# Changing a nanobody against the Holliday junction resolvase RecU

The target is the Holliday junction resolvase RecU from Eubacteriales: MANVGKQFEADFKDSIPKDVYCLRLTDSAIGFDVAASTQRFAPKSPYDYVLYKKPMMYALELKSIGTTALSFEGKTPTIKPHQLKNLRKAALHCVAGFIINFRKSNNTYFLSIQAFDEITNYGMFGKKSISELDIVKSGKAVIIPSRIKKVRSSYDLSELFKLAI

The starting nanobody, numbered sequentially rather than by an antibody scheme: QVQLQESGGGLVQPGGSLRLSCAASGFTFSKYYMYWVRQAPEKGLEWVSTITGNGGSTYYADSVKGRFTVSRDNAKNTLYLQMNSLKPEDAAQYYCAKYGYSAYRGGTMYRGQGTQVTVSS

Structure prediction before any mutation:
């Protein structure tokens, strides 16, 4: 379904505790002015969310996929090069990484950008994607438990917030 | 403190079966993925199987897929590995394990002392 990724993001956002400061970052939209037939250019957002639960900041990129792997190389990779670059920069100062929902297994993980780089060997040796199996075998991800409420999901973020730098 | 105790190993003929158990304590068992890993003499640790906290997903190394079945009983805080059609290559010390998420730069493995599986005619 084309909108299942947006449903994951909405469920994730609704799962953020009220005592956690949440800033959702969107691309400053590339708007299309029909009258002028022009696009406005704006900087891409570095990641999807910044959370702050005192004293820790979290820079998070959300991914929900219907396959078993996320590509980070190729013509239309799921993980974009600018996302990797910006998460690496953020990791110098805060917890930074991916929240990944694999829809087939309905398992969700936080994978830090450092763990991503270690598992993918920094993209060397022909590695072009990262699979759920890679993540599971590594033991490097934080498990994000979920509970289904009717047709929506609720996510327990407590283990994520136990991370420290 | 995390405590894991494996049992059920032994000597078996090729083609035979064994069932390993792992008693867990010191953590909320159902919240954690559980792992079976093994180590043959003079070799490194080899991943064998993983099961999710609620048991909803299971994962296996290619070398054991179709022959081994991982399961858990969260009411008894016990992890199991059913090993069928055992081969000499399966002979190893088998460990039950979990990872701690405190490993920001990688998982810290917690495992028991292991149980020996020997496959010989």
């Amino acid at each position: 379904m084309a909108n299942v990724g947006k449903q994951f993001e909405a469920d994730f956002k609704d799962s953020i505790p009220k005592d956690v400061y949440c800033l959702r970052l969107t691309d400053s939209a590339i708007g299309f002015d029909v009258a002028a037939s022009t696009q406005r250019f704006a900087p891409k957002s570095p990641y999807d969310y910044v959370l702050y639960k005192k004293p820790m900041m979290y820079a998070l990129e959300l991914k929900s996929i219907g396959t078993t792997a996320l590509s980070f190389e190729g013509k239309t990779p799921t993980i974009k090069p600018h996302q990797l670059k910006n998460l690496r920069k953020a990791a110098l100062h805060c917890v930074a990484g991916f929240i990944i929902n694999f829809r087939k297994s309905n398992n969700t993980y936080f994978l830090s950008i450092q763990a991503f780089d270690e598992i993918t060997n920094y993209g060397m040796f022909g590695k072009k994607s990262i699979s759920e199996l890679d993540i599971v075998k590594s033991g490097k991800a934080v498990i994000i438990p979920s509970r289904i409420k009717k047709v929506r999901s609720s996510y327990d973020l407590s283990e994520l917030f136990k991370l420290a730098i | 403190q995390v405590q894991l105790q494996e049992s059920g190993g032994g000597l078996v003929q090729p083609g035979g079966s064994l069932r390993l158990s792992c008693a867990a304590s010191g953590f909320t068992f159902s919240k954690y993925y559980m792992y079976w890993v093994r180590q043959a003499p003079e070799k490194g640790l080899e991943w064998v199987s993983t099961i999710t906290g609620n048991g909803g997903s299971t994962y296996y190394a290619d070398s054991v897929k179709g022959r081994f079945t991982v399961s858990r009983d969260n009411a008894k805080n016990t992890l199991y590995l059913q090993m069928n059609s055992l081969k000499p290559e399966d002979a190893a010390q088998y460990y039950c394990a979990k990872y701690g998420y405190s490993a920001y730069r990688g998982g810290t493995m917690y495992r028991g002392q292991g149980t020996q599986v020997t496959v010989s005619s």

Every structure and binding outcome described here is a computational prediction, not a measurement.

1. Is Y59N+Y104F+R105T likely to hurt the interaction with the target? Yes, it is predicted to hurt badly, so the starting design remains the parent sequence. There, the binder's Tyr59 in CDR2 hydrogen bonds to target Asn107 and Glu132 and rests against Leu133 and Val136. In CDR3, Tyr104 meets target Val95, and Arg105 grazes target Lys140. The variant cannot be placed reliably on RecU. Losing the ring at 59 is a plausible cause, but the three changes cannot be separated.

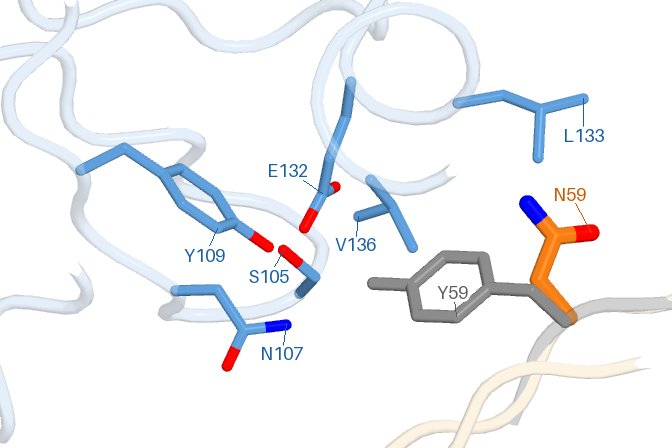
Y59N, laid onto the earlier design's pose near target Asn107, Glu132, Leu133 and Val136, with the old side chain gray, the new one orange and target residues blue. Here and below, any dashes link polar atoms that lie close in one sampled model; the text counts only contacts that most of the models share.

2. What happens to binding in the Y59F variant? It is predicted to go up, and the change joins the parent sequence. Removing the hydroxyl costs the hydrogen bonds to target Asn107 and Glu132, but the binder's Phe59 lies against Glu132, Leu133 and Val136. This target helix seems to suit a plain aromatic ring, perhaps because those hydrogen bonds do not repay the cost of taking polar groups out of water.

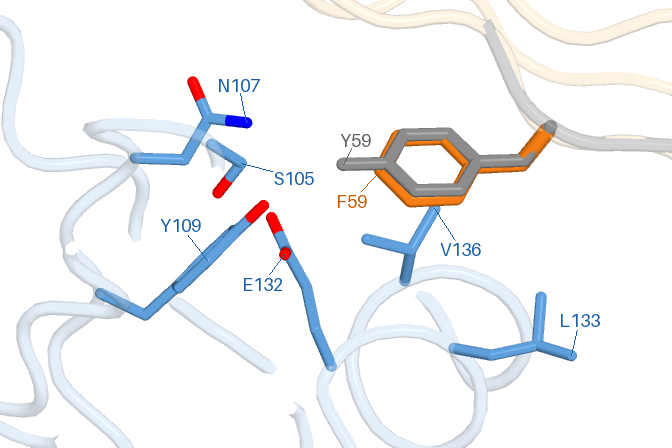
Y59F beside target Asn107, Glu132, Leu133 and Val136.

3. Does Y99P rate as positive, negative or null for predicted affinity? Negative, most likely. The binder's Tyr99 in CDR3 covers target Gly139, whereas proline finds no lasting contact. Nearby, binder Tyr101 also loses its contact with target Val142. Proline restricts the backbone, so it may reshape the loop as well as removing a broad ring.

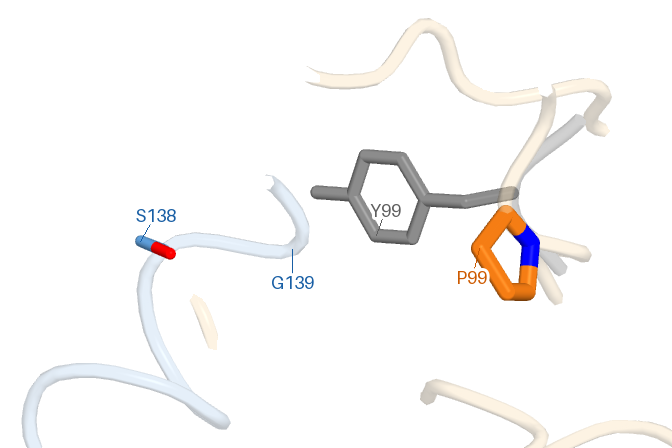
Y99P near target Ser138 and Gly139.

4. Would Y33S+Y101K be expected to harm the interaction? Yes, severely, and no dependable pose emerges. In the parent sequence, Tyr33 in CDR1 hydrogen bonds to target Tyr109 and presses against both it and Ile143. Binder Tyr101 spreads over target Lys140, Ala141, Val142 and Leu163. Serine is probably too short to replace the first ring, and lysine would bring positive charge near target Lys140, so either change could be responsible.

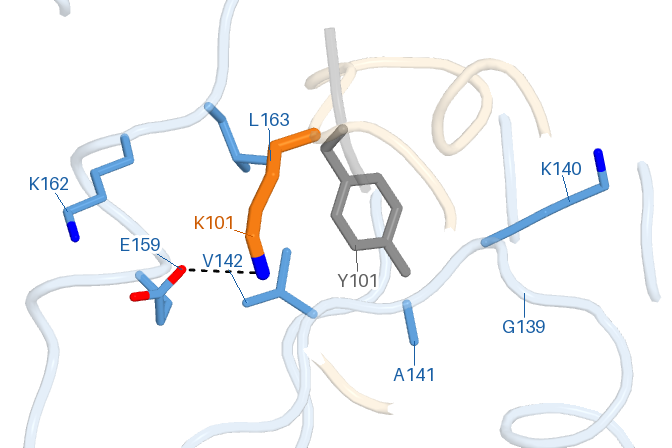
Y101K with target Lys140, Ala141, Val142 and Leu163.

5. How does binding respond to Y99W+R105E? It is predicted to go down. The larger ring of binder Trp99 reaches target Ser138 as well as Gly139. Binder Glu105 brushes target Glu118, where the arginine had no regular partner. Bringing two acids together may be unfavorable, or tryptophan may fit awkwardly; either way, touching more of the target does not help here.

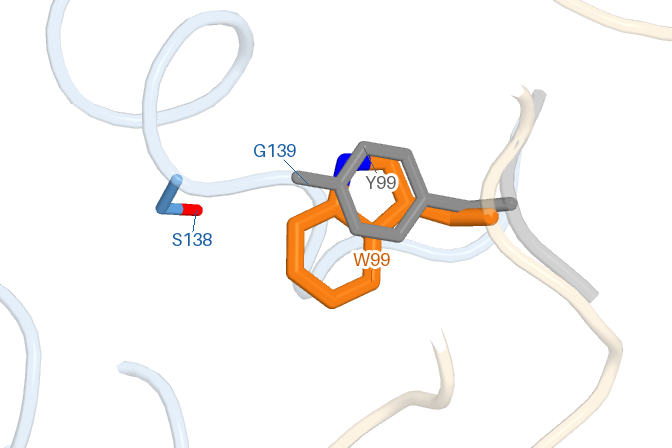
Y99W beside target Ser138 and Gly139.

6. Is Y33I+R105H+G107Q positive, negative or null for modelled affinity? Strongly negative, with no trustworthy placement of the binder. Isoleucine stays hydrophobic but cannot reproduce the hydrogen bond from binder Tyr33 to target Tyr109. Binder Arg105 has no stable contact to lose, while Gly107 only skims target Gly139, where glutamine might be too bulky. The share due to each change is unknown.

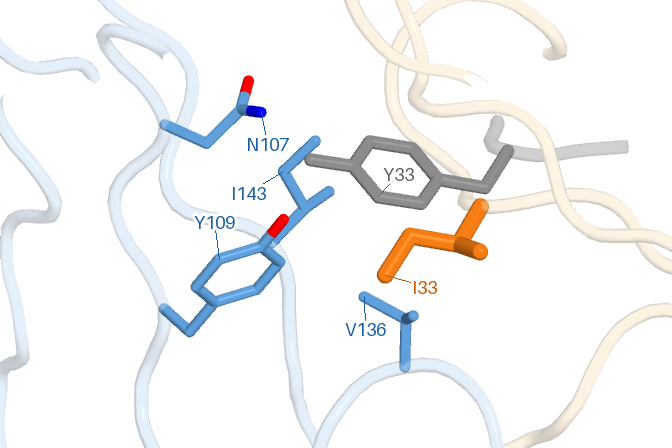
Y33I among target Tyr109, Val136 and Ile143.

7. Is Y35F+F59Y likely to weaken the interaction? Yes, the predicted loss is large, and the pose becomes uncertain. F59Y simply restores the starting tyrosine beside target Glu132, Leu133 and Val136, so this variant differs from the starting design only by Y35F. That points to the hydroxyl of binder Tyr35 in CDR1, which hydrogen bonds to the backbone of target Val136. Unlike the hydroxyl at 59, it appears important for holding the binder in place.

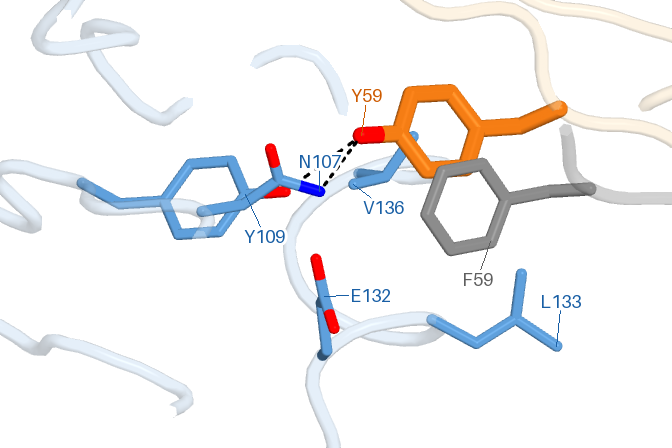
F59Y near target Asn107, Glu132, Leu133 and Val136.

8. What does T50L do to binding? It is expected to lower it. Binder position 50 in CDR2 touches target Val136 with either side chain. The variant even adds contacts, from binder Tyr33 to target Val136 and from binder Tyr101 to target Ile143, so the contacts do not explain the decline.

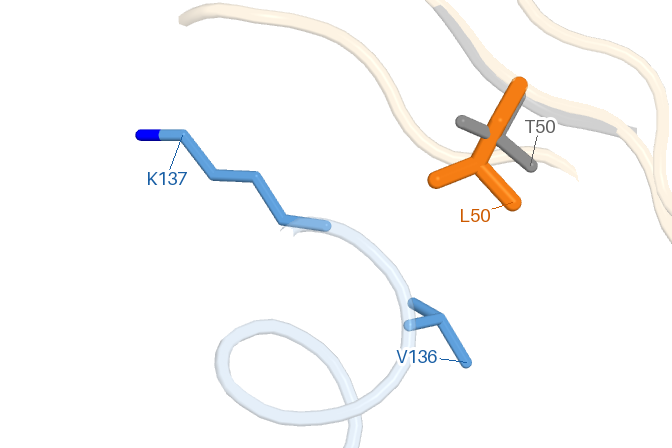
T50L next to target Val136 and Lys137.

9. How does G106D rate for predicted affinity: positive, negative or null? Null, most likely. Neither glycine nor aspartate at this CDR3 position keeps in contact with the target, which may be why the added charge matters little. The parent sequence still carries only Y59F.

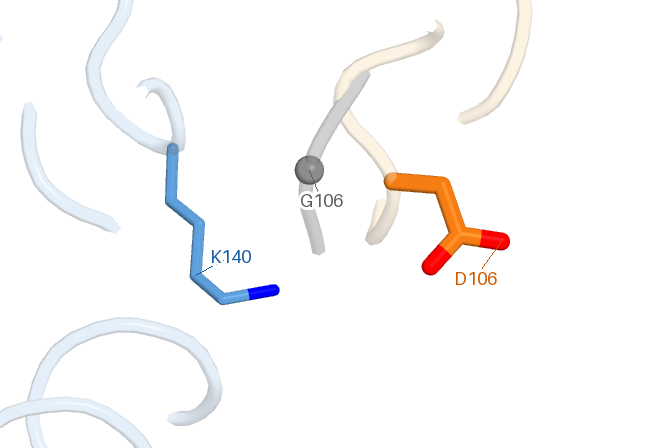
G106D with target Lys140.

10. Should we expect Y33W to hurt the interaction? Yes, predicted binding falls sharply, and the variant has no convincing pose. This single change shows that an aromatic ring at binder position 33 is not enough. Tryptophan is bulkier and lacks the hydroxyl, so it probably cannot match the way tyrosine fits against target Tyr109 and Ile143 while hydrogen bonding to Tyr109.

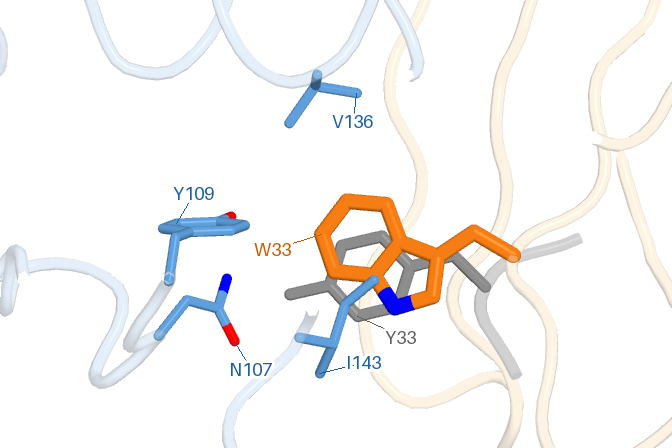
Y33W among target Tyr109, Val136 and Ile143.

11. Where does binding go with Y33H+Y104F? Down, according to the prediction. Binder His33 keeps the hydrogen bond to target Tyr109 and the old packing, and adds Val136. Binder Phe104 retains the tyrosine's contact with target Ile165 and adds Gln114. Binder Lys31 and Tyr101 also reach target Glu159, and Tyr101 meets Ile143. These contacts offer no clear reason for the loss, and neither change can be singled out.

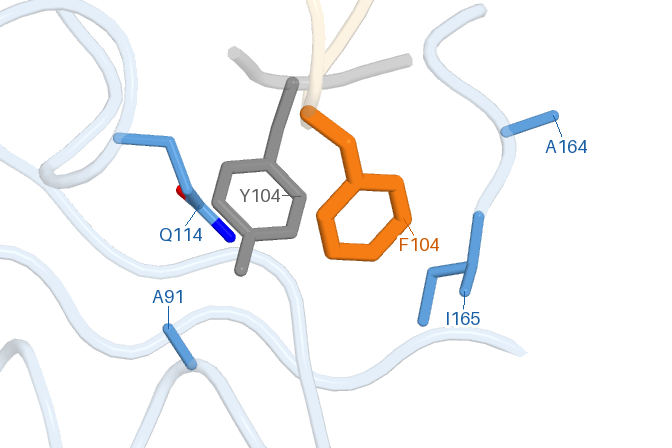
Y104F near target Gln114 and Ile165, with the old binder laid onto the new pose.

12. Is K31R+Y101V+R105G positive, negative or null for computed affinity? Positive, most likely, and all three changes enter the parent sequence. Binder Val101 keeps only target Leu163 from the tyrosine's wider footprint, and Gly105 lightly touches target Lys140, Val142 and Leu163. Binder Arg31, like the lysine, has no steady partner, and Tyr104 loses target Ile165. Smaller side chains might let CDR3 settle more comfortably, but the contacts alone do not account for the gain.

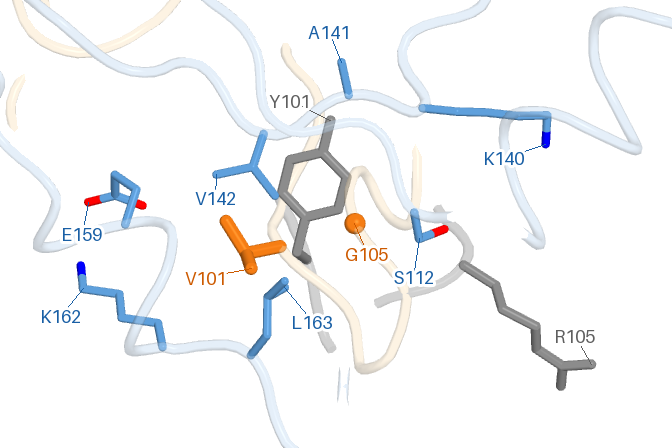
Y101V and R105G with target Lys140, Ala141, Val142 and Leu163.

13. Is T50V likely to damage the interaction? Yes, it is predicted to weaken it. Valine has nearly the shape of the binder's Thr50 and still sits against target Val136. Since both valine and leucine fare worse, size alone is an unlikely explanation. The threonine hydroxyl may matter, although it shows no hydrogen bond to the target.

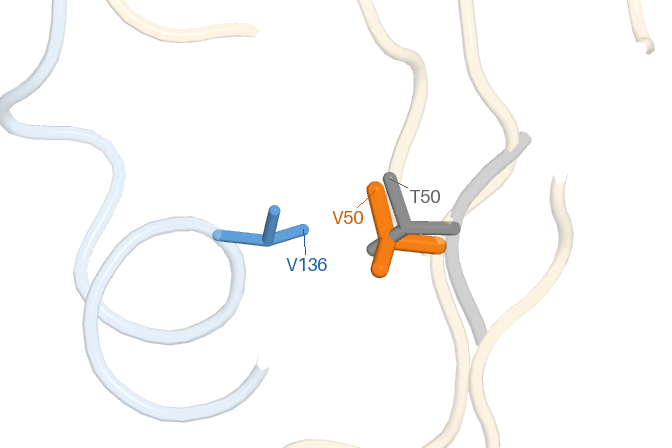
T50V beside target Val136.

14. What happens to binding with S57T+G107A? It is predicted to rise, and both changes are carried forward. Binder Thr57 in CDR2 preserves the serine's hydrogen bond to target Asn107. Binder Ala107 rests on target Lys140, where glycine had only grazed Gly139. Elsewhere, binder Arg31 gains a salt bridge to target Glu159, and Val101 gains target Lys140 and Ala141. The two added methyl groups may tighten the overall fit, though neither can take the credit alone.

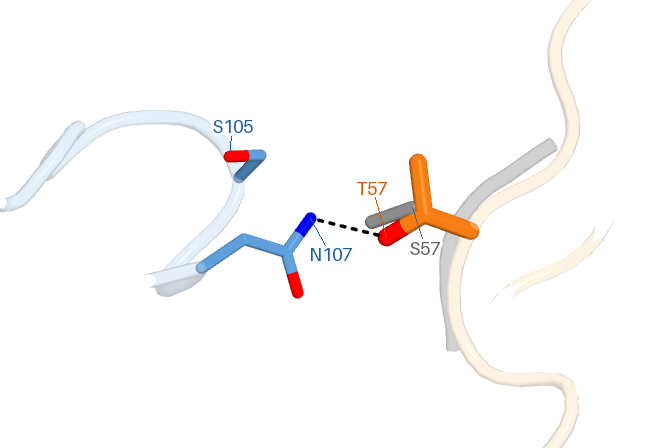
S57T near target Ser105 and Asn107.

15. Would T57N+F59Y+V101S rate as positive, negative or null for affinity? Strongly negative in the prediction. Binder Asn57 still hydrogen bonds to target Asn107, and Tyr59 recovers its bonds to target Asn107 and Glu132. Binder Ser101, however, only skims the target, where valine sat against Lys140, Ala141 and Val142. Lost nonpolar packing and the return of the less favored tyrosine may both contribute, despite the extra hydrogen bonds.

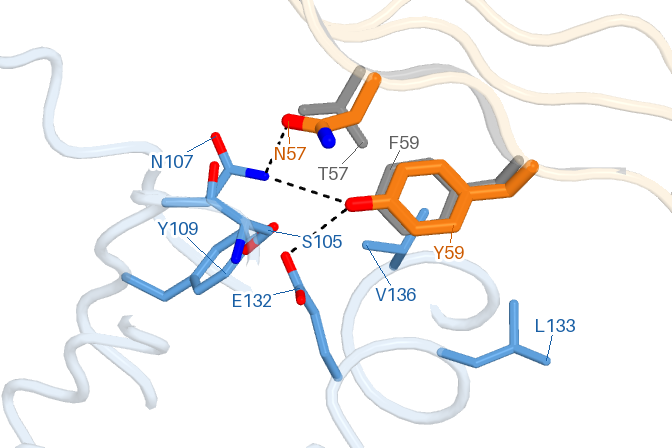
F59Y and T57N with target Asn107, Glu132, Leu133 and Val136.

16. Is Y33G+T57L+Y99R expected to hurt the interaction? Yes, greatly, leaving no reliable pose. Glycine removes the binder's Tyr33 ring from target Tyr109, Val136 and Ile143, and leucine cannot supply the side-chain hydrogen bond from binder position 57 to target Asn107. Arginine replaces the ring over target Gly139 with a flexible, charged chain. Any of these could contribute.

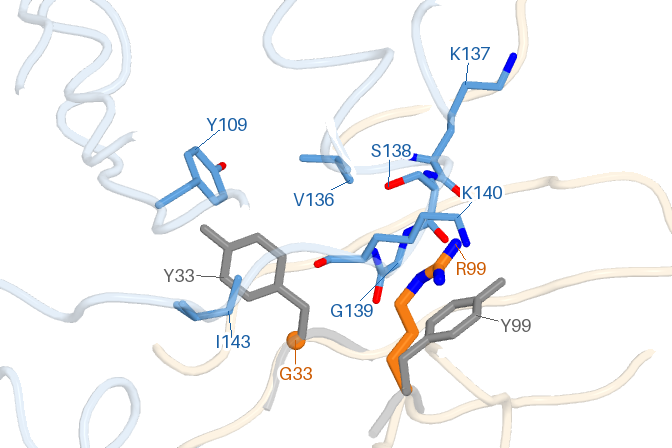
Y99R and Y33G, laid onto the earlier design's pose near target Tyr109, Val136, Gly139 and Ile143.

17. What becomes of binding in the R31S+A107G variant? It is predicted to drop, so the parent sequence stands. Binder Ser31 in CDR1 loses the salt bridge to target Glu159, and Gly107 barely reaches target Lys140, where alanine made firm contact. A new backbone hydrogen bond from binder Gly105 to target Ser112 apparently does not make up for the combined losses.

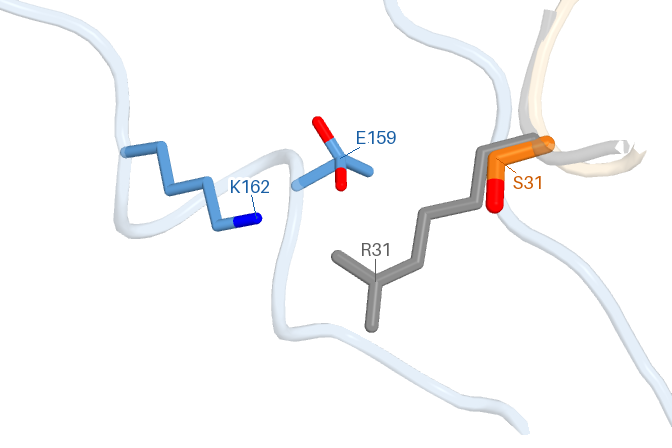
R31S near target Glu159 and Lys162.

The best design comes from trial 14, carries K31R+S57T+Y59F+Y101V+R105G+G107A, and is predicted to bind far better than the start, with a confidently modelled interface: QVQLQESGGGLVQPGGSLRLSCAASGFTFSRYYMYWVRQAPEKGLEWVSTITGNGGTTFYADSVKGRFTVSRDNAKNTLYLQMNSLKPEDAAQYYCAKYGVSAYGGATMYRGQGTQVTVSS

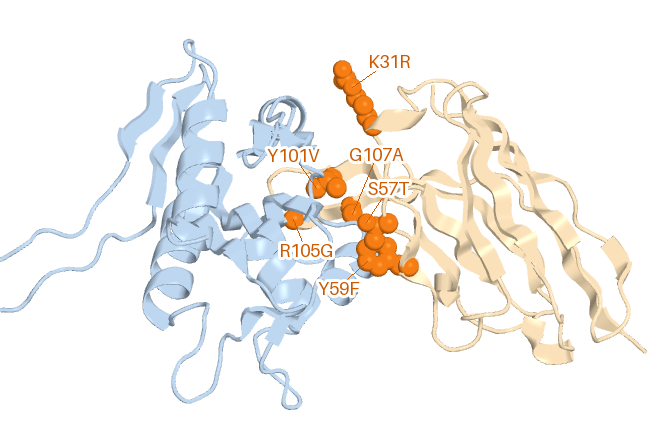
The whole final complex, with the target pale blue, the binder pale orange and the side chains that differ from the start as orange spheres.

So what does RecU want from a binder? The predictions favor a largely aromatic face against the target helix bearing Glu132, Leu133, Val136 and Lys137. On the binder, this means phenylalanine rather than tyrosine at 59, threonine at 50, and Tyr35 with its hydroxyl bonded to the target backbone. Framework Trp47 also lies against this helix, though no trial changes it. Alongside, binder Tyr33 supplies both packing and a hydrogen bond to target Tyr109, and a small polar residue, Thr57, bonds to target Asn107.

Along the target loop from Gly139 to Val142, the favored design pairs binder Tyr99 with compact, nonpolar Val101 and Ala107, and has glycine at 105. Binder Arg31 meets target Glu159, while Ala103 makes a backbone hydrogen bond to target Ala164 and joins Tyr104 against target Ile165. The changes at 31, 57, 101, 105 and 107 arrive in groups, so their individual value is less certain.

The predictions argue against replacing binder Tyr33, removing the hydroxyl of Tyr35, putting valine or leucine at 50, or putting proline at 99. They also caution against adding contacts for their own sake, since several variants touch more of RecU and still have weaker predicted binding.